# Editing a nanobody against a Clostridium perfringens IrrE N-terminal-like domain-containing protein

The surface covered by this nanobody was a patch of strands and loops, rich in aromatic and aliphatic side chains, on an IrrE N-terminal-like domain-containing protein from Clostridium perfringens. All structures here were modeled, so every effect on binding is a prediction rather than a measurement.

Target sequence: MKIKNLVNELIKKYETRDPFILAKAKGIRICKENLGNLYGYSSTYKREMSIHINSKYSEEIQKLVCAHELAYLLMYPKETCHIVFDLSTSNNPDFEKYIKIFMNHLIVSDDILDKFF

Starting nanobody: QVQLVETGGGLVQPGGSLRLSCTASGFTGSVLLLNWVRQAPGKGLEWLSSINGNTGYITYADSVKGRFTISRDNAKNTLYLQMNSLQPDDTAVYFCARLDGTDSGEAKLYWGQGTQVTVSS

The two are predicted to dock like this:
Amino acid sequence: MKIKNLVNELIKKYETRDPFILAKAKGIRICKENLGNLYGYSSTYKREMSIHINSKYSEEIQKLVCAHELAYLLMYPKETCHIVFDLSTSNNPDFEKYIKIFMNHLIVSDDILDKFF
Amino acid sequence: QVQLVETGGGLVQPGGSLRLSCTASGFTGSVLLLNWVRQAPGKGLEWLSSINGNTGYITYADSVKGRFTISRDNAKNTLYLQMNSLQPDDTAVYFCARLDGTDSGEAKLYWGQGTQVTVSS
């Protein structure tokens, strides 16, 4: 309920479902870099939000990592950091259920989500 | 000049215990998150446990709850992982990872070199 409304308001306001465009619109810095075996991480520090995405993975995976971290930053703004080891595993396992709900409302194609969850 | 150094790995029999240490040096920023992560041969990274640097809140992966205990000693800049009831499936390289808030206001993730844990009879 609350998550669906958050996503619908984002899509309505910015007229897109693209997580990269949404992150930029929310003032979130996107950093693409080689992160070894890590998928990505995000942080809020000194009021600056950032998403770090492993550039060695496909653009489809990078988009899903961006959406995943965008969900975390918007839904849990008091948390300082979130690390994604794969698209279903992070250092905050209690939050993953709700992050998936956010992603389900944002990402239209179930084939993409099913392929990586 | 920042550095994370893991120690305490080794060979142990099934049912045994080990205590891993990760000593940080050269960091001038704020600790945002402290983590233990492992990687078994031919597998991906497996998150084990974290301490939030601001709140002290601790989380564990289901696979290690009740057997592993994360802790820290701020005076020694050291993160610990007490591992009990070890089984062959716990064989891996164990890494500490630190998310650090830098002087410039950036948050950056740093890794240690890892320490090998082998559980075998």
């Amino acid at each position: 309920m609350k998550i669906k409304n958050l996503v619908n308001e984002l899509i309505k306001k910015y007229e897109t479902r693209d997580p990269f465009i949404l992150a930029k619109a929310k003032g979130i810095r996107i950093c693409k870099e080689n992160l070894g075996n890590l998928y990505g991480y995000s942080s809020t520090y000194k009021r600056e939000m950032s998403i770090h995405i492993n550039s060695k993975y496909s653009e489809e995976i990078q988009k899903l990592v961006c959406a995943h971290e965008l969900a975390y930053l918007l839904m849990y703004p008091k948390e300082t950091c979130h690390i994604v080891f794969d698209l279903s595993t992070s250092n905050n396992p209690d939050f993953e259920k709700y992050i998936k709900i956010f992603m389900n409302h944002l990402i239209v194609s179930d084939d993409i989500l099913d392929k990586f969850f | 000049q920042v550095q994370l150094v893991e120690t305490g790995g080794g060979l142990v029999q099934p049912g045994g215990s080990l205590r891993l240490s990760c000593t940080a040096s050269g960091f001038t920023g704020s600790v945002l998150l402290l983590n233990w992560v492992r990687q078994a041969p031919g597998k991906g990274l497996e998150w084990l446990s974290s301490i939030n640097g601001n709140t002290g809140y601790i989380t564990y992966a289901d696979s290690v709850k009740g057997r592993f205990t994360i802790s820290r000693d701020n005076a020694k800049n050291t993160l610990y992982l007490q591992m009990n009831s070890l089984q062959p499936d716990d064989t891996a390289v164990y890494f500490c990872a630190r998310l650090d808030g830098t002087d410039s206001g950036e948050a950056k993730l740093y890794w240690g070199q890892g320490t090998q844990v082998t559980v075998s009879s």

Numbering runs sequentially along each chain and follows no antibody scheme. At the start, the nanobody's CDR1 and CDR3 loops met target Y41, Y45, C81 and I83, CDR2 reached target N91, and framework residues covered target L38, F85 and P93. Each variant was made from, and compared with, the working design, meaning the best one so far.

## G101->M and T102->M

Two methionines in CDR3 were predicted to diminish binding greatly. Both original residues had made backbone hydrogen bonds to target Y45, whereas the variant could not be placed reliably. Neither replacement could be blamed individually.

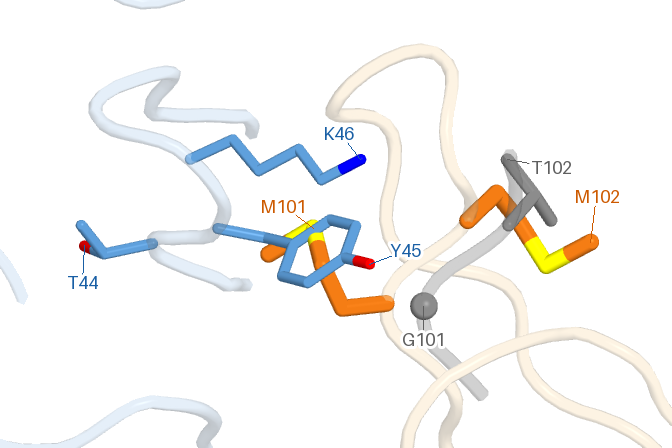
G101->M and T102->M laid onto the earlier pose near target T44, Y45 and K46, with old side chains gray, new ones orange and target residues blue. Dashes in these pictures mark polar contacts in a single prediction; only those that persist from model to model count as bonds in the text.

## L32->F

This CDR1 replacement sharply diminished predicted binding. Leucine had rested against target Y45, and phenylalanine left the nanobody without a dependable pose. Aromatic rings can stack, but this site may have lacked room for another.

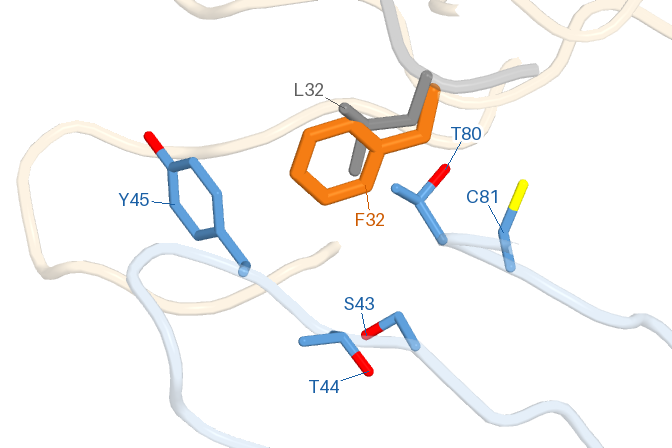
L32->F beside target S43, T44, Y45, T80 and C81.

## G101->P

Proline in CDR3 was predicted to diminish binding. It packed against target Y45, but positions 101 and 102 both lost their backbone hydrogen bonds to that residue. A new salt bridge from nanobody E106 to target R29 apparently did not compensate for the altered loop.

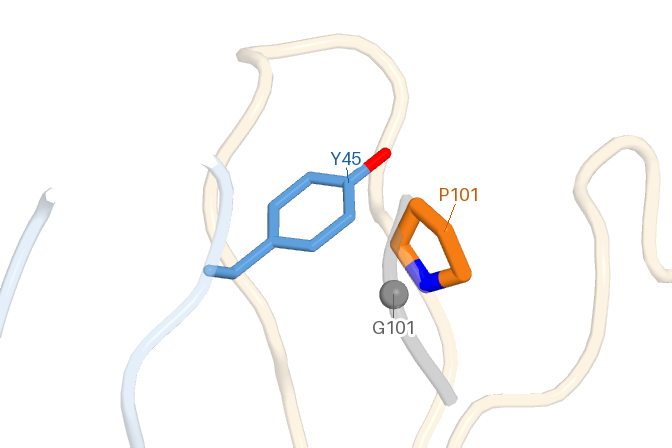
G101->P beside target Y45.

## L33->P and G101->R

Together, these replacements diminished predicted binding. In CDR1, L33 had contacted target C81, I83 and N91, while G101 had bonded to target Y45. The new pose was uncertain, and either proline's rigidity or arginine's bulk could have disturbed a loop.

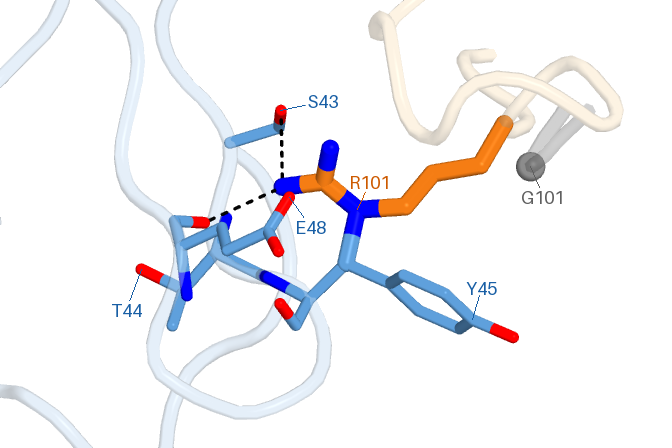
G101->R near target S43, T44, Y45 and E48.

## T102->E

Glutamate left predicted binding about the same and was not kept. The backbone hydrogen bond to target Y45 survived, plausibly because it needed no particular side chain. Nanobody D103 gained a salt bridge with target K46, without evident net benefit.

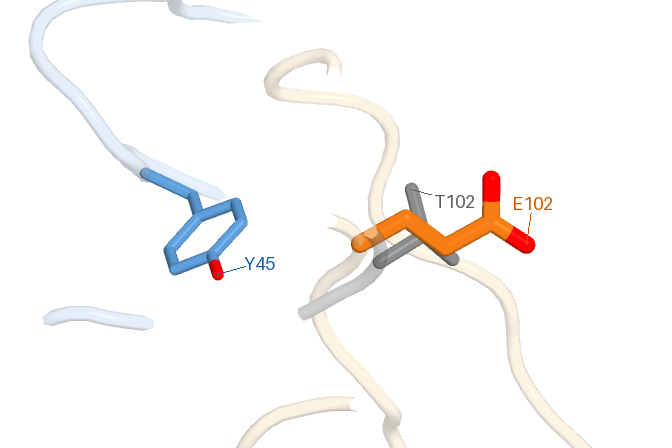
T102->E beside target Y45.

## S30->T

Predicted binding was essentially unchanged by this CDR1 replacement. Serine had only grazed target Y45, while threonine hydrogen-bonded to it and packed against it, and the bridge from nanobody D103 to target K46 appeared again. Added contacts did not amount to a better design, so serine stayed.

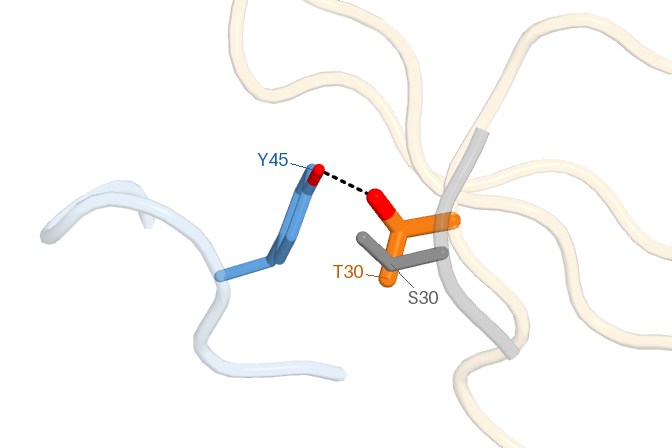
S30->T beside target Y45.

## A107->H

Histidine at this CDR3 position was predicted to diminish binding. Alanine had lightly touched target Y41, S43, Y45 and H52. Histidine hydrogen-bonded to target S43 and S50 and pressed against S43, T44 and Y45, and the nanobody's D103 salt bridge formed too. However, nanobody G101 lost its bond to target Y45, and L109 its packing on target I83, suggesting that the larger ring displaced its neighbors.

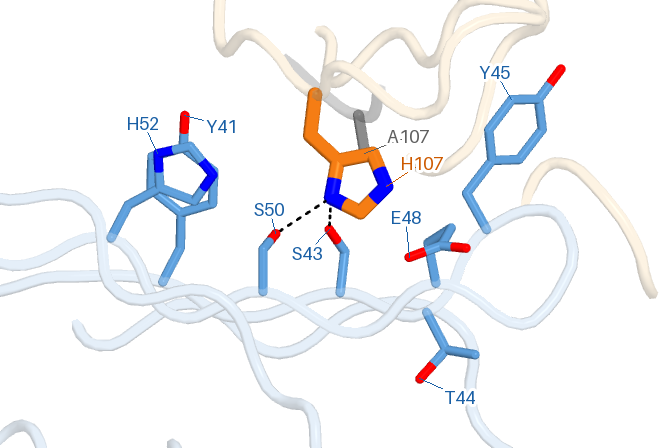
A107->H among target Y41, S43, T44, Y45, E48, S50 and H52.

## L32->Y and N54->Y

The paired tyrosines greatly diminished predicted binding. L32 had lain against target Y45, while N54 in CDR2 had scarcely reached target T80. No trustworthy pose emerged, although crowding at position 32 would fit the phenylalanine result.

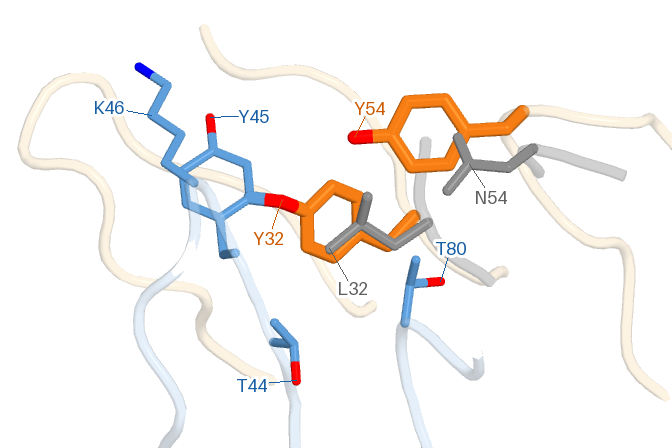
L32->Y and N54->Y near target T44, Y45, K46 and T80.

## L109->D

Aspartate in CDR3 was predicted to diminish binding severely. Leucine had packed against target Y41 and I83, and the variant had no reliable placement. Burying a charge against those side chains would probably be costly.

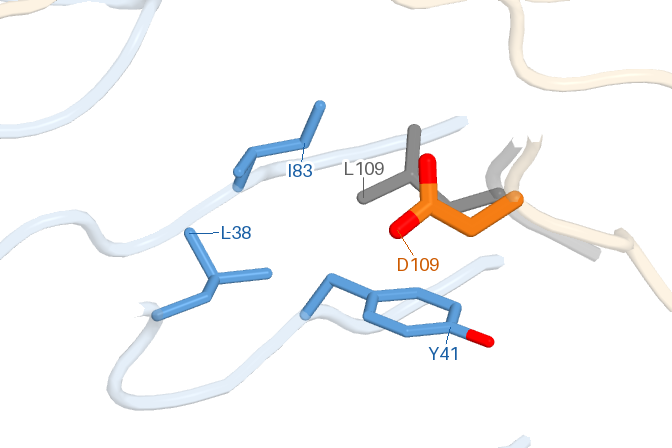
L109->D laid onto the earlier pose near target L38, Y41 and I83.

## T59->L and G101->A

Predicted binding fell steeply with this pair. T59 in CDR2 had hydrogen-bonded to the backbone of target N91, and G101 had bonded to target Y45. Leucine lacks threonine's hydroxyl and alanine restricts the backbone more than glycine, but the uncertain pose left the cause unresolved.

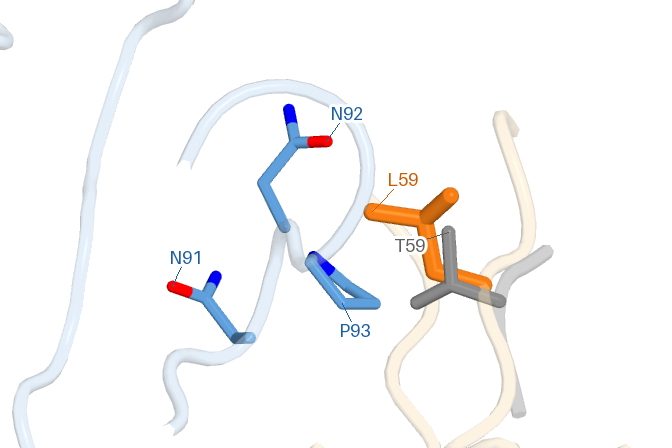
T59->L near target N91, N92 and P93.

## L109->N

Asparagine was predicted to diminish binding greatly. Leucine's contacts with target Y41 and I83 again gave way to an unresolved pose. Since asparagine is neutral, the loss of hydrophobic packing explained both replacements better than charge alone.

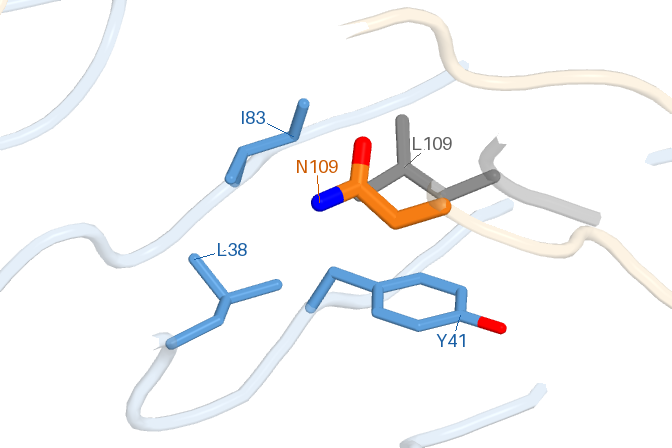
L109->N near target L38, Y41 and I83.

## S50->I and Y57->A

These CDR2 replacements strongly diminished predicted binding. Nanobody S50 had only brushed target N91, as Y57 had target D94, yet the variant could not be positioned with confidence. Such faint contacts did not explain so large a loss.

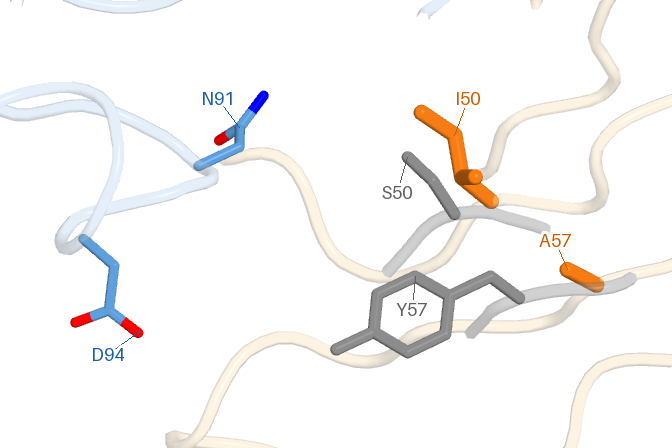
Nanobody S50->I and Y57->A near target N91 and D94.

## L32->Y

On its own, this tyrosine was predicted to diminish binding drastically. Where leucine had met target Y45, no dependable arrangement remained. The replacement was therefore harmful without N54->Y, reinforcing the inference that aromatic rings fitted poorly here.

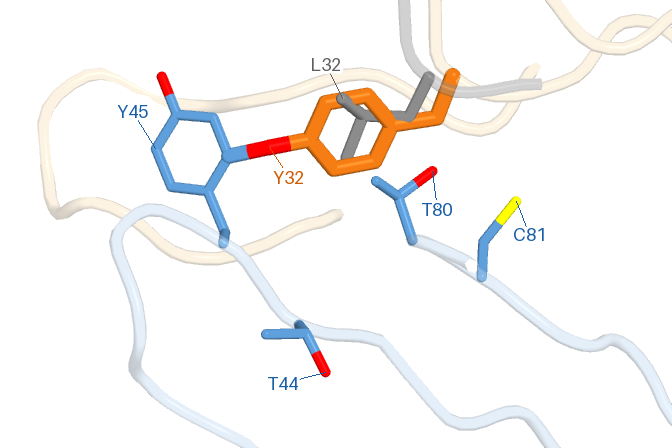
L32->Y beside target T44, Y45, T80 and C81.

## N54->R and T102->W

This pair was predicted to boost binding, and both replacements entered the working design. Position 54 went from grazing target T80 to having no steady contact. Position 102 exchanged its backbone hydrogen bond to target Y45 for light contact with Y45 and K46. Nanobody T59 and G101 also lost their hydrogen bonds, while D103 gained the salt bridge with target K46.

That bridge had already appeared in variants that brought no gain, so the contacts did not readily explain this one. Neither replacement was tried alone.

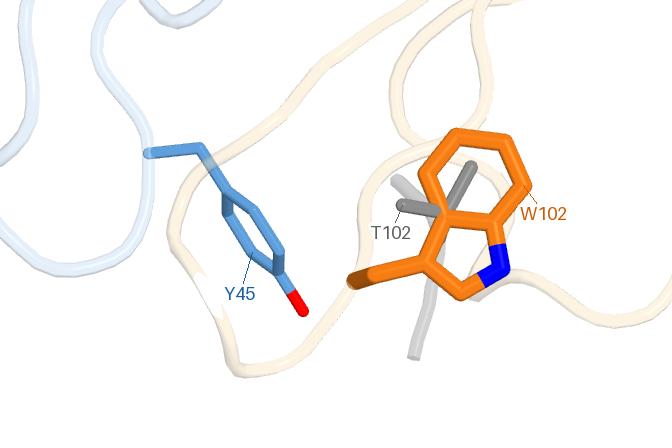
T102->W beside target Y45.

## L99->W and L109->I

Replacing both CDR3 leucines greatly diminished predicted binding. L99 had contacted target Y41 and C81, while L109 had packed against target Y41 and I83 and by now made a backbone hydrogen bond to Y41. The variant had no convincing pose. Both new residues were hydrophobic, so shape probably mattered at one or both positions.

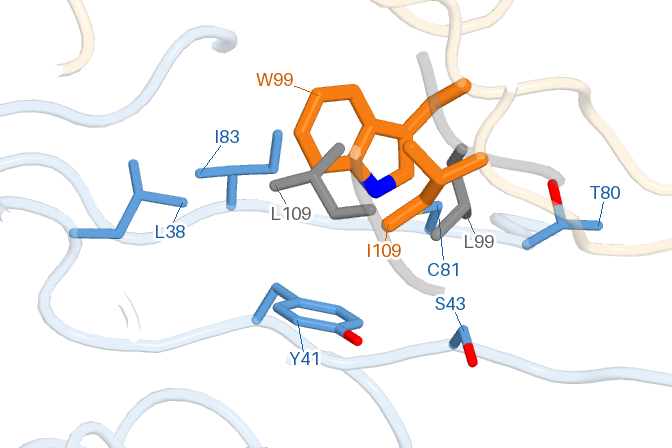
L99->W and L109->I among target L38, Y41, S43, T80, C81 and I83.

## N35->V

Valine in CDR1 was predicted to boost binding and was carried forward. Asparagine had lightly touched target I83 and N91, whereas valine brushed only I83. No new contact accounted for the gain, though a nonpolar side chain may have been easier to bury beside that isoleucine.

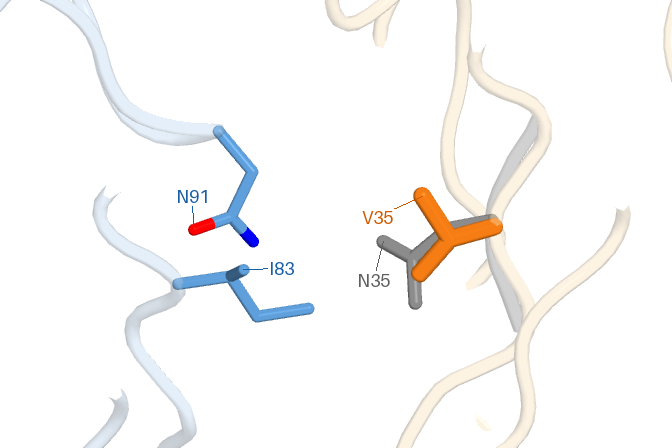
N35->V near target I83 and N91.

## S50->Q

Glutamine boosted predicted binding and joined the working design. Serine had barely reached target N91, but the longer amide side chain hydrogen-bonded to it. That bond plausibly outweighed the loss of packing between nanobody L33 and target I83.

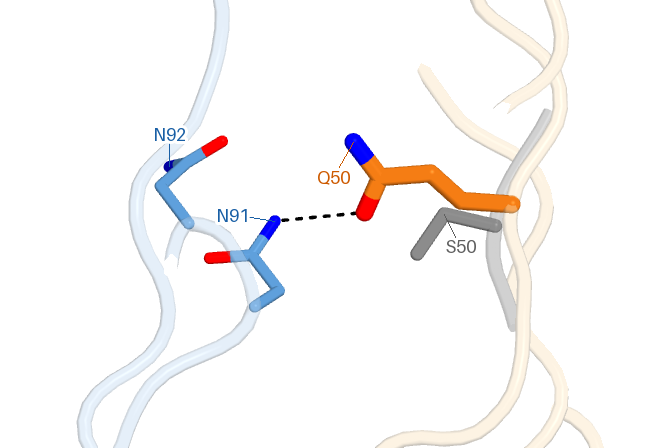
Nanobody S50->Q near target N91 and N92.

## G101->K

Lysine was predicted to diminish binding sharply. It packed against target Y45, which glycine by then only skimmed, but nanobody D103 lost its salt bridge with target K46. Every variant that replaced G101 fared worse, suggesting that the loop needed glycine's small size or flexibility.

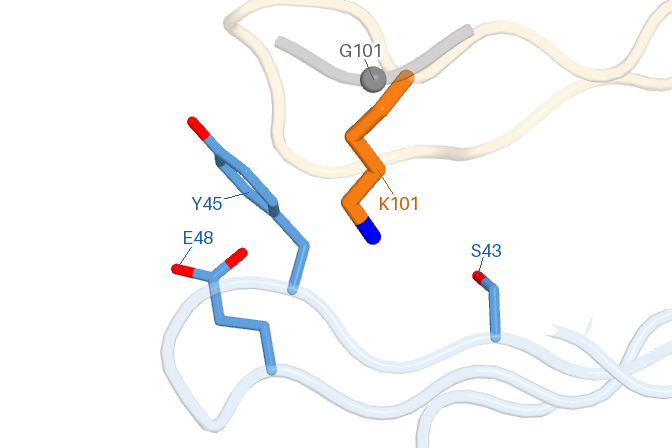
G101->K near target S43, Y45 and E48.

## N35->V, S50->Q, N54->R and T102->W together

The best design overall carried these four replacements and was predicted to bind far better than the starting nanobody. Confidence in its modeled interface was moderate.

Final nanobody: QVQLVETGGGLVQPGGSLRLSCTASGFTGSVLLLVWVRQAPGKGLEWLSQINGRTGYITYADSVKGRFTISRDNAKNTLYLQMNSLQPDDTAVYFCARLDGWDSGEAKLYWGQGTQVTVSS

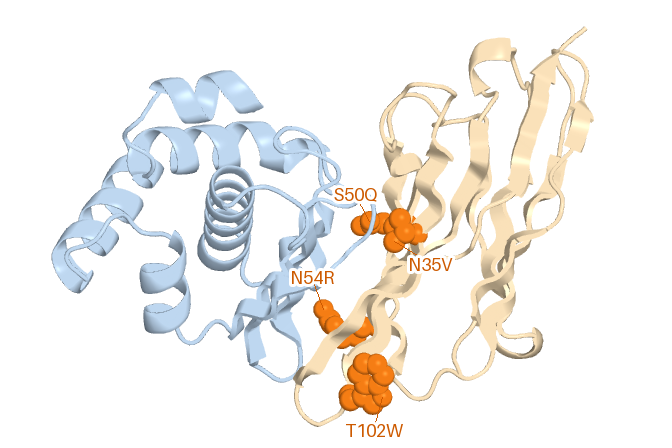
The whole final complex, with the target pale blue, the nanobody pale orange and the side chains that differ from the start as orange spheres.

## What the predictions favored for this target

The predictions favored a closely fitted hydrophobic interface. Nanobody L32 lay against target Y45, L33 against C81, L99 against Y41 and C81, and L109 against Y41 and I83. From the framework, V37, L45 and W47 covered target F85, W47 also met target N91 and P93, and W111 covered target L38.

Polar contacts completed the site. Glutamine at nanobody position 50 reached target N91, and nanobody D103 and K108 paired with the opposite charges of target K46 and E33. Nanobody A107 and L109 made backbone hydrogen bonds to target H52 and Y41, respectively. The models also preferred a small nonpolar valine at 35 and glycine at 101, and they supported R54 and W102 as a pair.

The changes to avoid, by these predictions, were aromatic rings at 32, short polar side chains at 109, histidine at 107 and the loss of glycine at 101. Extra contacts around target Y45 were a poor guide to improvement, and the favored design kept every interface leucine while adjusting positions nearby.